A binding site that mixes hydrophobic side chains with glutamates poses a chemical problem: a partner must cover the greasy surface without stranding the neighbouring charges away from water. The target here, a nuclear transport factor 2 family protein from Streptomyces, offered such a site, and the binder was a helical miniprotein of 93 residues. Every structure and every change in binding described here was a computed prediction, unconfirmed by measurement.

Target sequence: MGRNTETLQRFLALIESGAIEEALRLMDPEVVIHEAESLPYSGDFHGPEGFIRLAETVFGLATLSLSDVRLLEDGDTVISRSKAKFTARATGRVLETEVVELYTFRDARIIEIDAFYKDTHAVVEILRP

Starting binder: HLSEEEAQKQYLENAKRMDELVKERFKEFVERAGDNLDPESPEVKALYKDVHRRVKAIVKAEGNNDRGLVLNANFAFHIAVMRFIEEENRKRQ

Structure prediction before any mutation:
């Protein structure tokens, strides 16, 4: 298991355990998170504070959980493939889909997260009031 | 597929679990802050109520998504604390 894969596993575990501040320290101060253009939370989010703003926006719209996480390492990138369950806050409707996230590392810190959805349209529709 | 009875039981268990989570996170925050924080102050009591309100709303909306409930609660708590710290810093300027 590569060092970047171990760092990502720690990042995800810290998030789930509630140690958010500690998880943010695994991010480069210049980190950028890219979200798909059609989403209500689309765009680029800068820095660890940007990651928190993204999370706030997403969790204002839905509960999101990831499961069946599979990690593949290729150079400085760790590819995360997972099942995603969205439960829309406004309607209670549930979507189960898949997400791929590319975590790029520099100096053992996350510098880029690029998110891809198997079905971006389904996410847009489930989040519609 | 959960029956209405099973769904209500799950909601109550999740509500209890999330209430315990909020208490635990808040206790950790107060312990870390030490003498810099008065847990009986109106501001700190308001923070606790705000976090509890946010988490209760999550449980009400998402009662059958256990992993999502924990994740949402962890972020909600972090965001509420960060806002509290920012406001306290602003008052001291």
């Amino acid at each position: 298991m590569g060092r970047n894969t171990e760092t990502l596993q720690r990042f995800l575990a810290l998030i789930e355990s509630g140690a958010i501040e500690e998880a943010l320290r695994l991010m480069d101060p210049e980190v950028v998170i890219h979200e798909a253009e059609s989403l209500p939370y689309s765009g680029d989010f800068h820095g660890p504070e940007g990651f928190i703003r993204l999370a706030e926006t997403v969790f204002g719209l839905a509960t999101l959980s990831l499961s069946d996480v599979r990690l593949l390492e290729d150079g400085d990138t760790v590819i995360s493939r997972s099942k995603a369950k969205f439960t829309a806050r406004a309607t209670g409707r549930v979507l189960e889909t898949e997400v791929v996230e590319l975590y790029t590392f520099r100096d053992a810190r996350i510098i880029e997260i690029d998110a891809f959805y198997k079905d971006t349209h389904a996410v847009v529709e489930i989040l519609r009031p | 597929h959960l029956s209405e009875e099973e769904a209500q039981k799950q909601y109550l268990e999740n509500a209890k679990r999330m209430d315990e989570l909020v208490k635990e996170r808040f206790k950790e925050f107060v312990e870390r802050a030490g003498d810099n924080l008065d847990p009986e102050s109106p501001e700190v009591k308001a923070l606790y109520k705000d976090v509890h309100r946010r988490v209760k709303a999550i449980v009400k909306a998402e009662g059958n998504n256990d992993r999502g409930l924990v994740l949402n609660a962890n972020f909600a708590f972090h965001i509420a604390v960060m806002r509290f710290i920012e406001e306290e810093n602003r008052k001291r300027q």

The starting binder made most of its contacts through helix 3, with F75 resting among the target's I15, I20, F51, I52, A55 and F59. Each mutant was built on, and compared with, the best design so far, called the template.

What the E62K and R67V mutant did to predicted binding, relative to the template, was reduce it. Binder E62, in helix 2, had hydrogen bonded to target T63, while R67, in helix 3, had formed a salt bridge with target E16 and a hydrogen bond to the backbone of target L66. The mutant could not be placed reliably. Either the charge reversal or the loss of arginine's reach and charge could have been responsible.

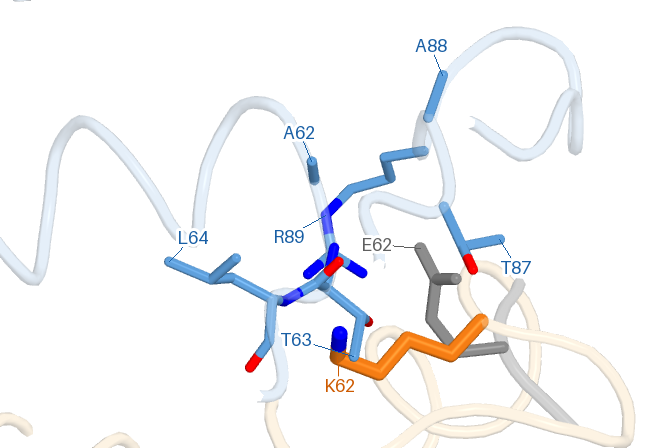
E62K, overlaid on the earlier pose near target T63, T87 and R89, with the old side chain gray, the new one orange and target residues blue. The close-ups each come from a single predicted structure, whose polar contacts are dashed; the text follows the consensus of the predictions, so the two can differ.

Adding K56F to the binder was expected to make binding tighter. Neither the lysine nor the phenylalanine at this helix 2 position kept up a contact with the target, so the interface did not explain the gain. K56F entered the template.

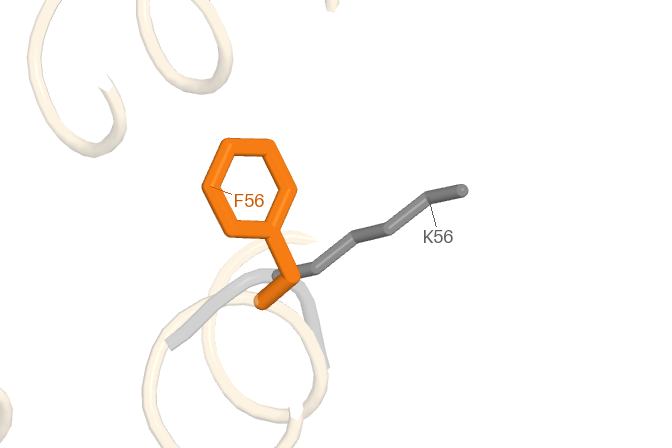
K56F, with no target residue near enough to be drawn.

For L12K with H78Y, predicted binding went up. Binder position 12, in helix 1, had no lasting target contact before or after. In helix 3, H78 had lain against target I20, E21 and I52; tyrosine kept those neighbours, reached target L24 and hydrogen bonded to E21. A larger ring tipped with a hydroxyl plausibly suited a hydrophobic patch with an acidic rim, although H78Y was never tested alone. Both substitutions were carried forward.

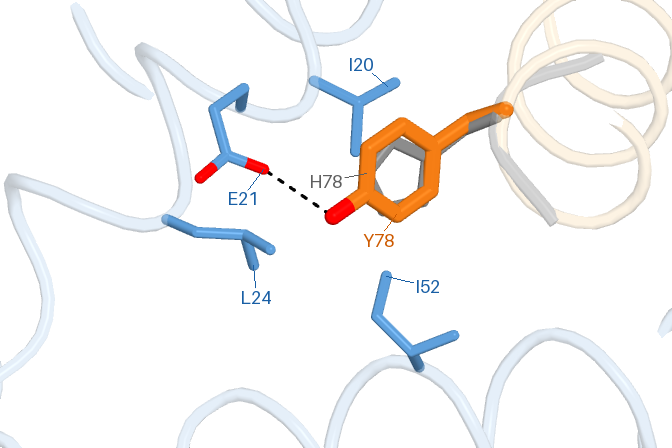
H78Y beside target I20, E21, L24 and I52.

Against the template, G68A likely lost on predicted binding. The glycine, in helix 3, had only grazed the target strand at T63, L64 and S65. Alanine pressed against S65, and binder N72 lost its hydrogen bond to target T63. Even a methyl group may have crowded the meeting of helix and strand, and the template kept its glycine.

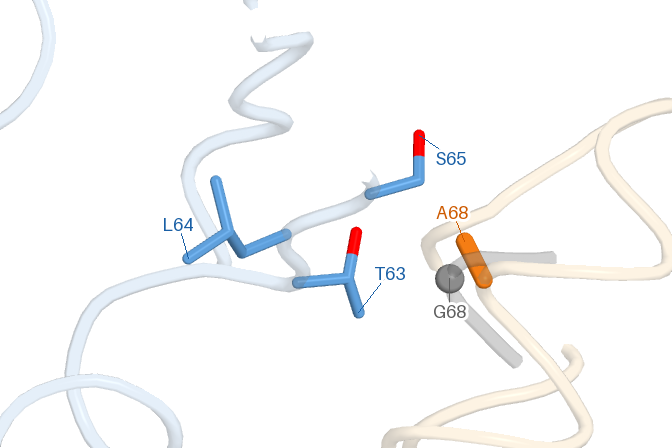
G68A facing target T63, L64 and S65.

What N65S and N74T did to modelled binding was reduce it sharply. Binder N65, in a loop, had touched target T63 and K85 and hydrogen bonded to target S65. Binder N74 had bonded to the backbone of target I15 and E16 and rested on G18. No dependable pose emerged for the mutant. Threonine, short and branched close to the backbone, may have fitted helix 3 poorly, but the two effects could not be separated. Neither substitution was kept.

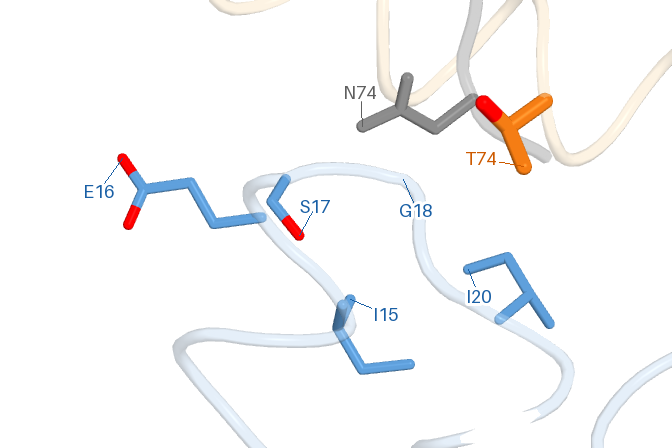
N74T near target I15, E16, S17, G18 and I20.

Adding R83D was predicted to make binding far weaker. This helix 3 arginine had formed a salt bridge with target E56, and the mutant had no well-defined placement. Aspartate would both remove that pairing and bring a negative charge toward the glutamate, a likely reason for the drop. The arginine stayed.

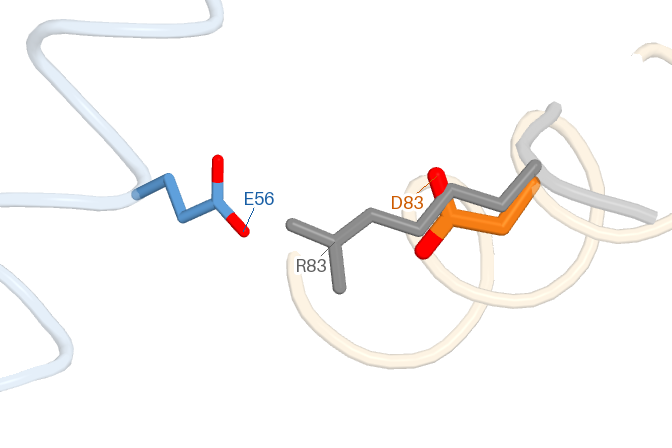
R83D, overlaid on the earlier pose, with target E56.

With Y78L and R83K, computed binding went far down. The mutant's position was too uncertain to assign contacts. Leucine could not reproduce the hydrogen bond from binder Y78 to target E21, and lysine, though still positive, offered target E56 less reach and fewer hydrogen bond donors than arginine. Either might have mattered, and both were discarded.

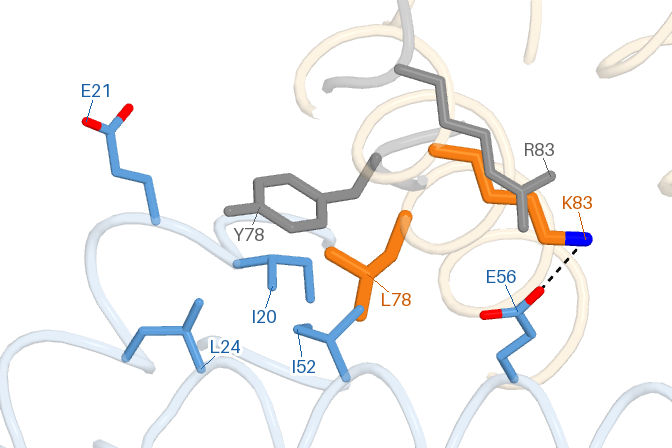
Y78L and R83K with target I20, E21, L24, I52 and E56.

Against the template, N72V with Y78L was predicted to lose heavily. Binder N72 had leaned on target F59 and T63 and hydrogen bonded to the latter, while Y78 had covered the patch around target I20. Both replacements lacked hydrogen bonding side chains, and no trustworthy complex resulted. Y78L had now appeared in two poor mutants, which cast suspicion on it without isolating it. The template was unchanged.

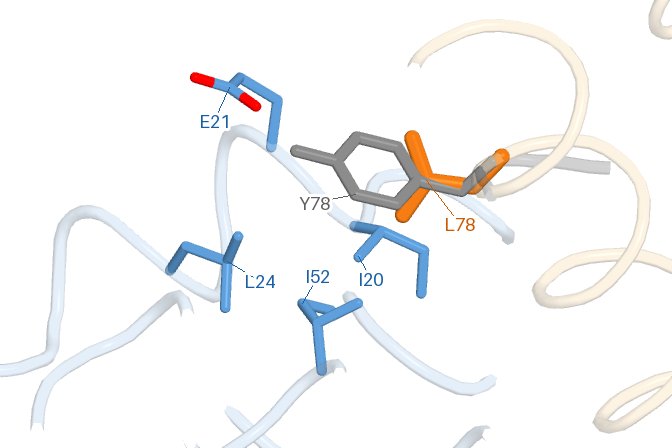
Y78L, overlaid on the earlier pose, with target I20, E21, L24 and I52.

What L71K and I79V did to predicted binding was cut it severely. In helix 3, L71 had contacted target I15, and I79 had contacted target I52 and E56. The mutant could not be positioned with any certainty. Lysine presumably put a charge against a hydrophobic surface, while valine offered less bulk to cover I52. Neither was adopted.

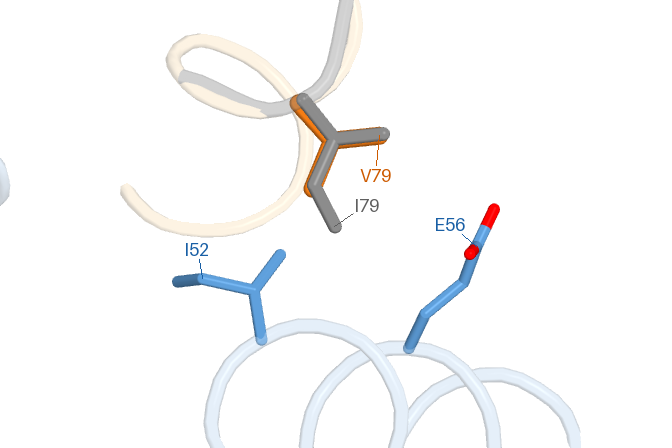
I79V, overlaid on the earlier pose, with target I52 and E56.

Adding I58R and N65G was expected to make binding much tighter. Binder I58, in helix 2, had only brushed target T63 and R89, and N65 had engaged target T63, S65 and K85. Neither new residue held a target contact, but the binder shifted and helix 1 gained a grip: Q8 settled on target G92 and R93, and Y11 hydrogen bonded to target T63. Hydrogen bonds from binder R25, N72 and N74 to target S17, T63 and I15, respectively, were given up. A more flexible glycine loop may have allowed the move, though the arginine's share was unknown. Both substitutions joined the template.

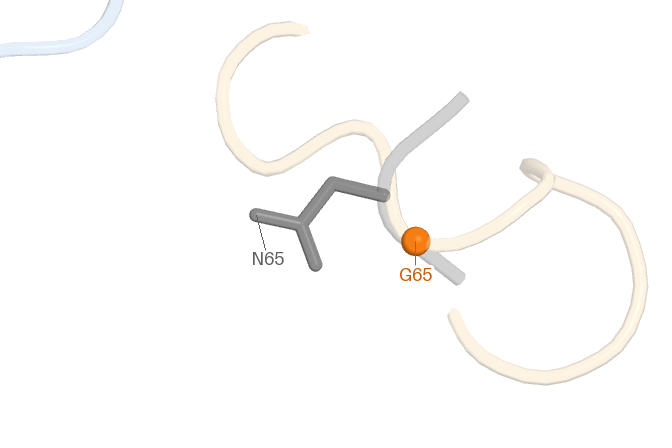
N65G, with the old binder overlaid on the new pose and no target residue near enough to be drawn.

Against this new template, Q8R with N72S lost by a wide margin in predicted binding. Binder R8 no longer held target G92 and R93. Serine at position 72 still touched target F59 but lacked the asparagine's contact with target T63 and its hydrogen bond to the backbone of A62. The pose shifted, Y11 lost its hydrogen bonds to target T63 and the T87 backbone, and binder R58 approached the like charge of target R89. Restored bonds from binder R25 and N74 apparently did not compensate, and the pair was dropped.

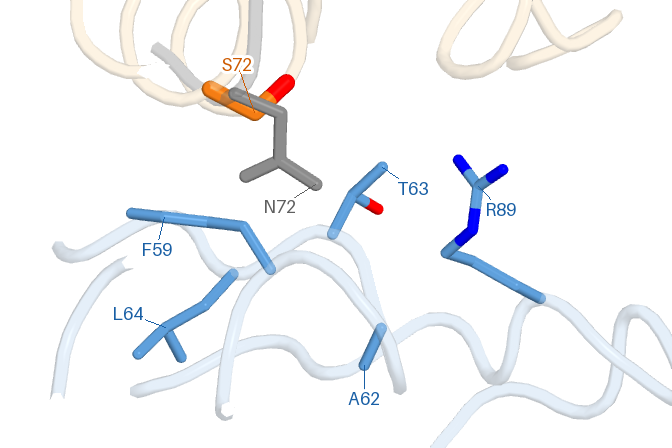
N72S among target F59, A62, T63, L64 and R89.

What Q8R alone did to modelled binding was essentially nothing, and it was not retained. Arginine kept the contacts with target G92 and R93, despite the latter's positive charge, while binder N72 lost its bond to target A62. That pointed to N72S, alone or in combination, as the trouble in the previous mutant, and suggested that the A62 bond itself was dispensable.

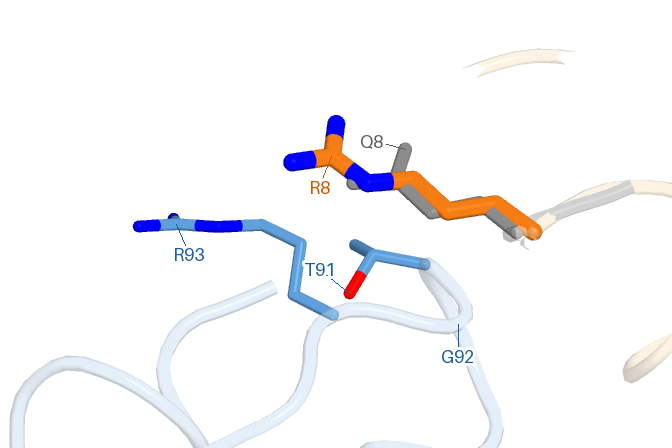
Q8R beside target T91, G92 and R93.

Adding R67T and Y78V was predicted to weaken binding greatly. Binder R67 had paired with target E16, touched S65 and bonded to the L66 backbone, while Y78 had spanned target I20, E21, L24 and I52. No reliable pose was found. Short, branched side chains probably could not bridge these distances, and the template kept both long ones.

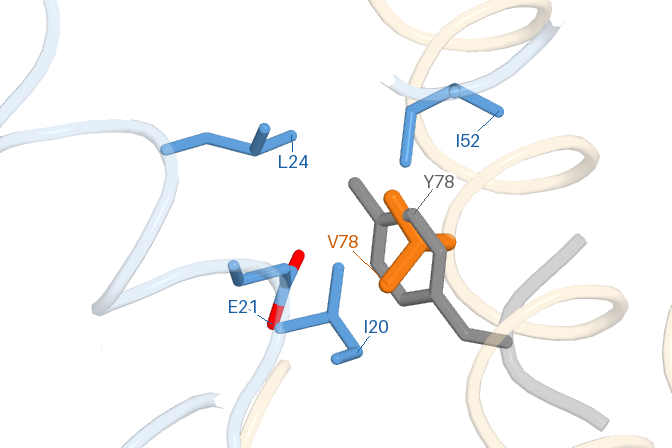
Y78V with target I20, E21, L24 and I52.

For D19Q with G68H, computed binding fell steeply. Binder D19, in helix 1, had formed a salt bridge with target R89, which the neutral glutamine scarcely reached. Histidine lay against target T63, L64 and S65, where glycine had hardly touched. Binder Y48 and N74 gained bonds to the target backbone, but Y11 lost its hydrogen bonds and K12 left target T91. The result echoed G68A in suggesting crowding, although the lost salt bridge could also have contributed. Neither substitution was carried on.

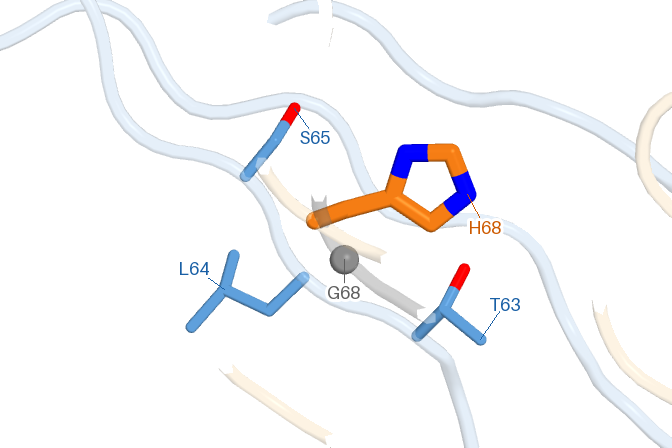
G68H facing target T63, L64 and S65.

Against the template, Q8N likely lost badly on predicted binding. Shorter by one methylene, the side chain left target G92 and R93 for target R89, bonding to its backbone. The binder shifted, and although its N74 gained bonds to target I15 and E16, Y11 lost its hold on target T63 and its bond to T87. That trade seemed a poor one, and glutamine remained.

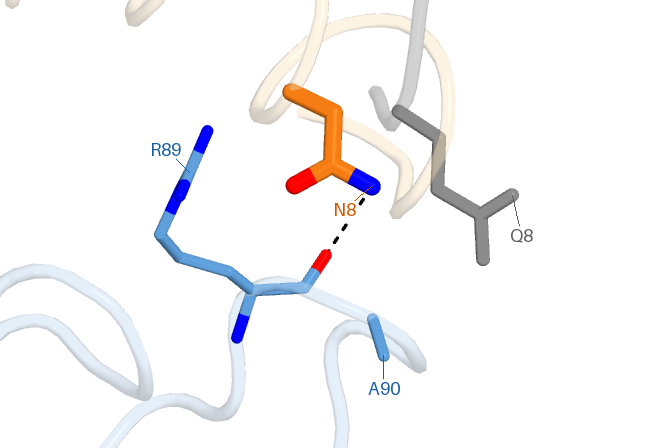
Q8N, with the old binder overlaid on the new pose, near target R89 and A90.

What L69M and R83D did to expected binding was reduce it drastically. Binder L69 had rested on target T63, whereas methionine found no steady partner. The binder took a different pose, with D83 pairing with target R81 in place of the old bridge to target E56. The loss agreed with that of R83D alone, leaving the methionine's role unclear, and both were set aside.

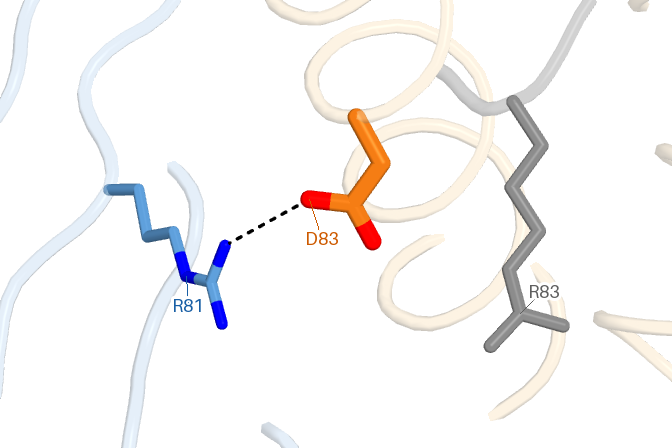
R83D, with the old binder overlaid on the new pose, beside target R81.

The best design overall carried L12K, K56F, I58R, N65G and H78Y. It was predicted to bind far better than the start, through a confidently modelled interface.

Final binder: HLSEEEAQKQYKENAKRMDELVKERFKEFVERAGDNLDPESPEVKALYKDVHRRVFARVKAEGNGDRGLVLNANFAFYIAVMRFIEEENRKRQ

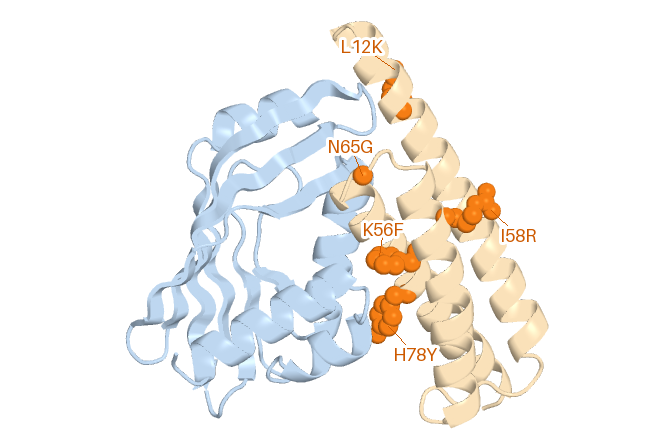
The whole final complex, with the target pale blue, the binder pale orange and side chains that differ from the start as orange spheres.

The predictions favored a binder whose helix 3 laid hydrophobic L71, F75 and I79 across the target's nonpolar patch, although F75 itself was never varied. Around that centre they favored long side chains matched to the target's glutamates: arginine at 67 for E16, tyrosine at 78 for E21 and, with the most direct evidence, arginine at 83 for E56. Beside the target strand, the preferred binder residues were glycine at 68 and asparagine at 72.

They also favored a second grip from helix 1, with Q8 on target G92 and R93, Y11 bonded to target T63 and T87, and acidic D19 paired with target R89, in the pose that came with I58R and N65G. What they counselled against was a negative charge at binder position 83, bulk at 68 and shifts that dislodged Y11. Less certainly, because the substitutions came in pairs, they also disfavored a charge at 71 and shorter side chains at 67 and 78.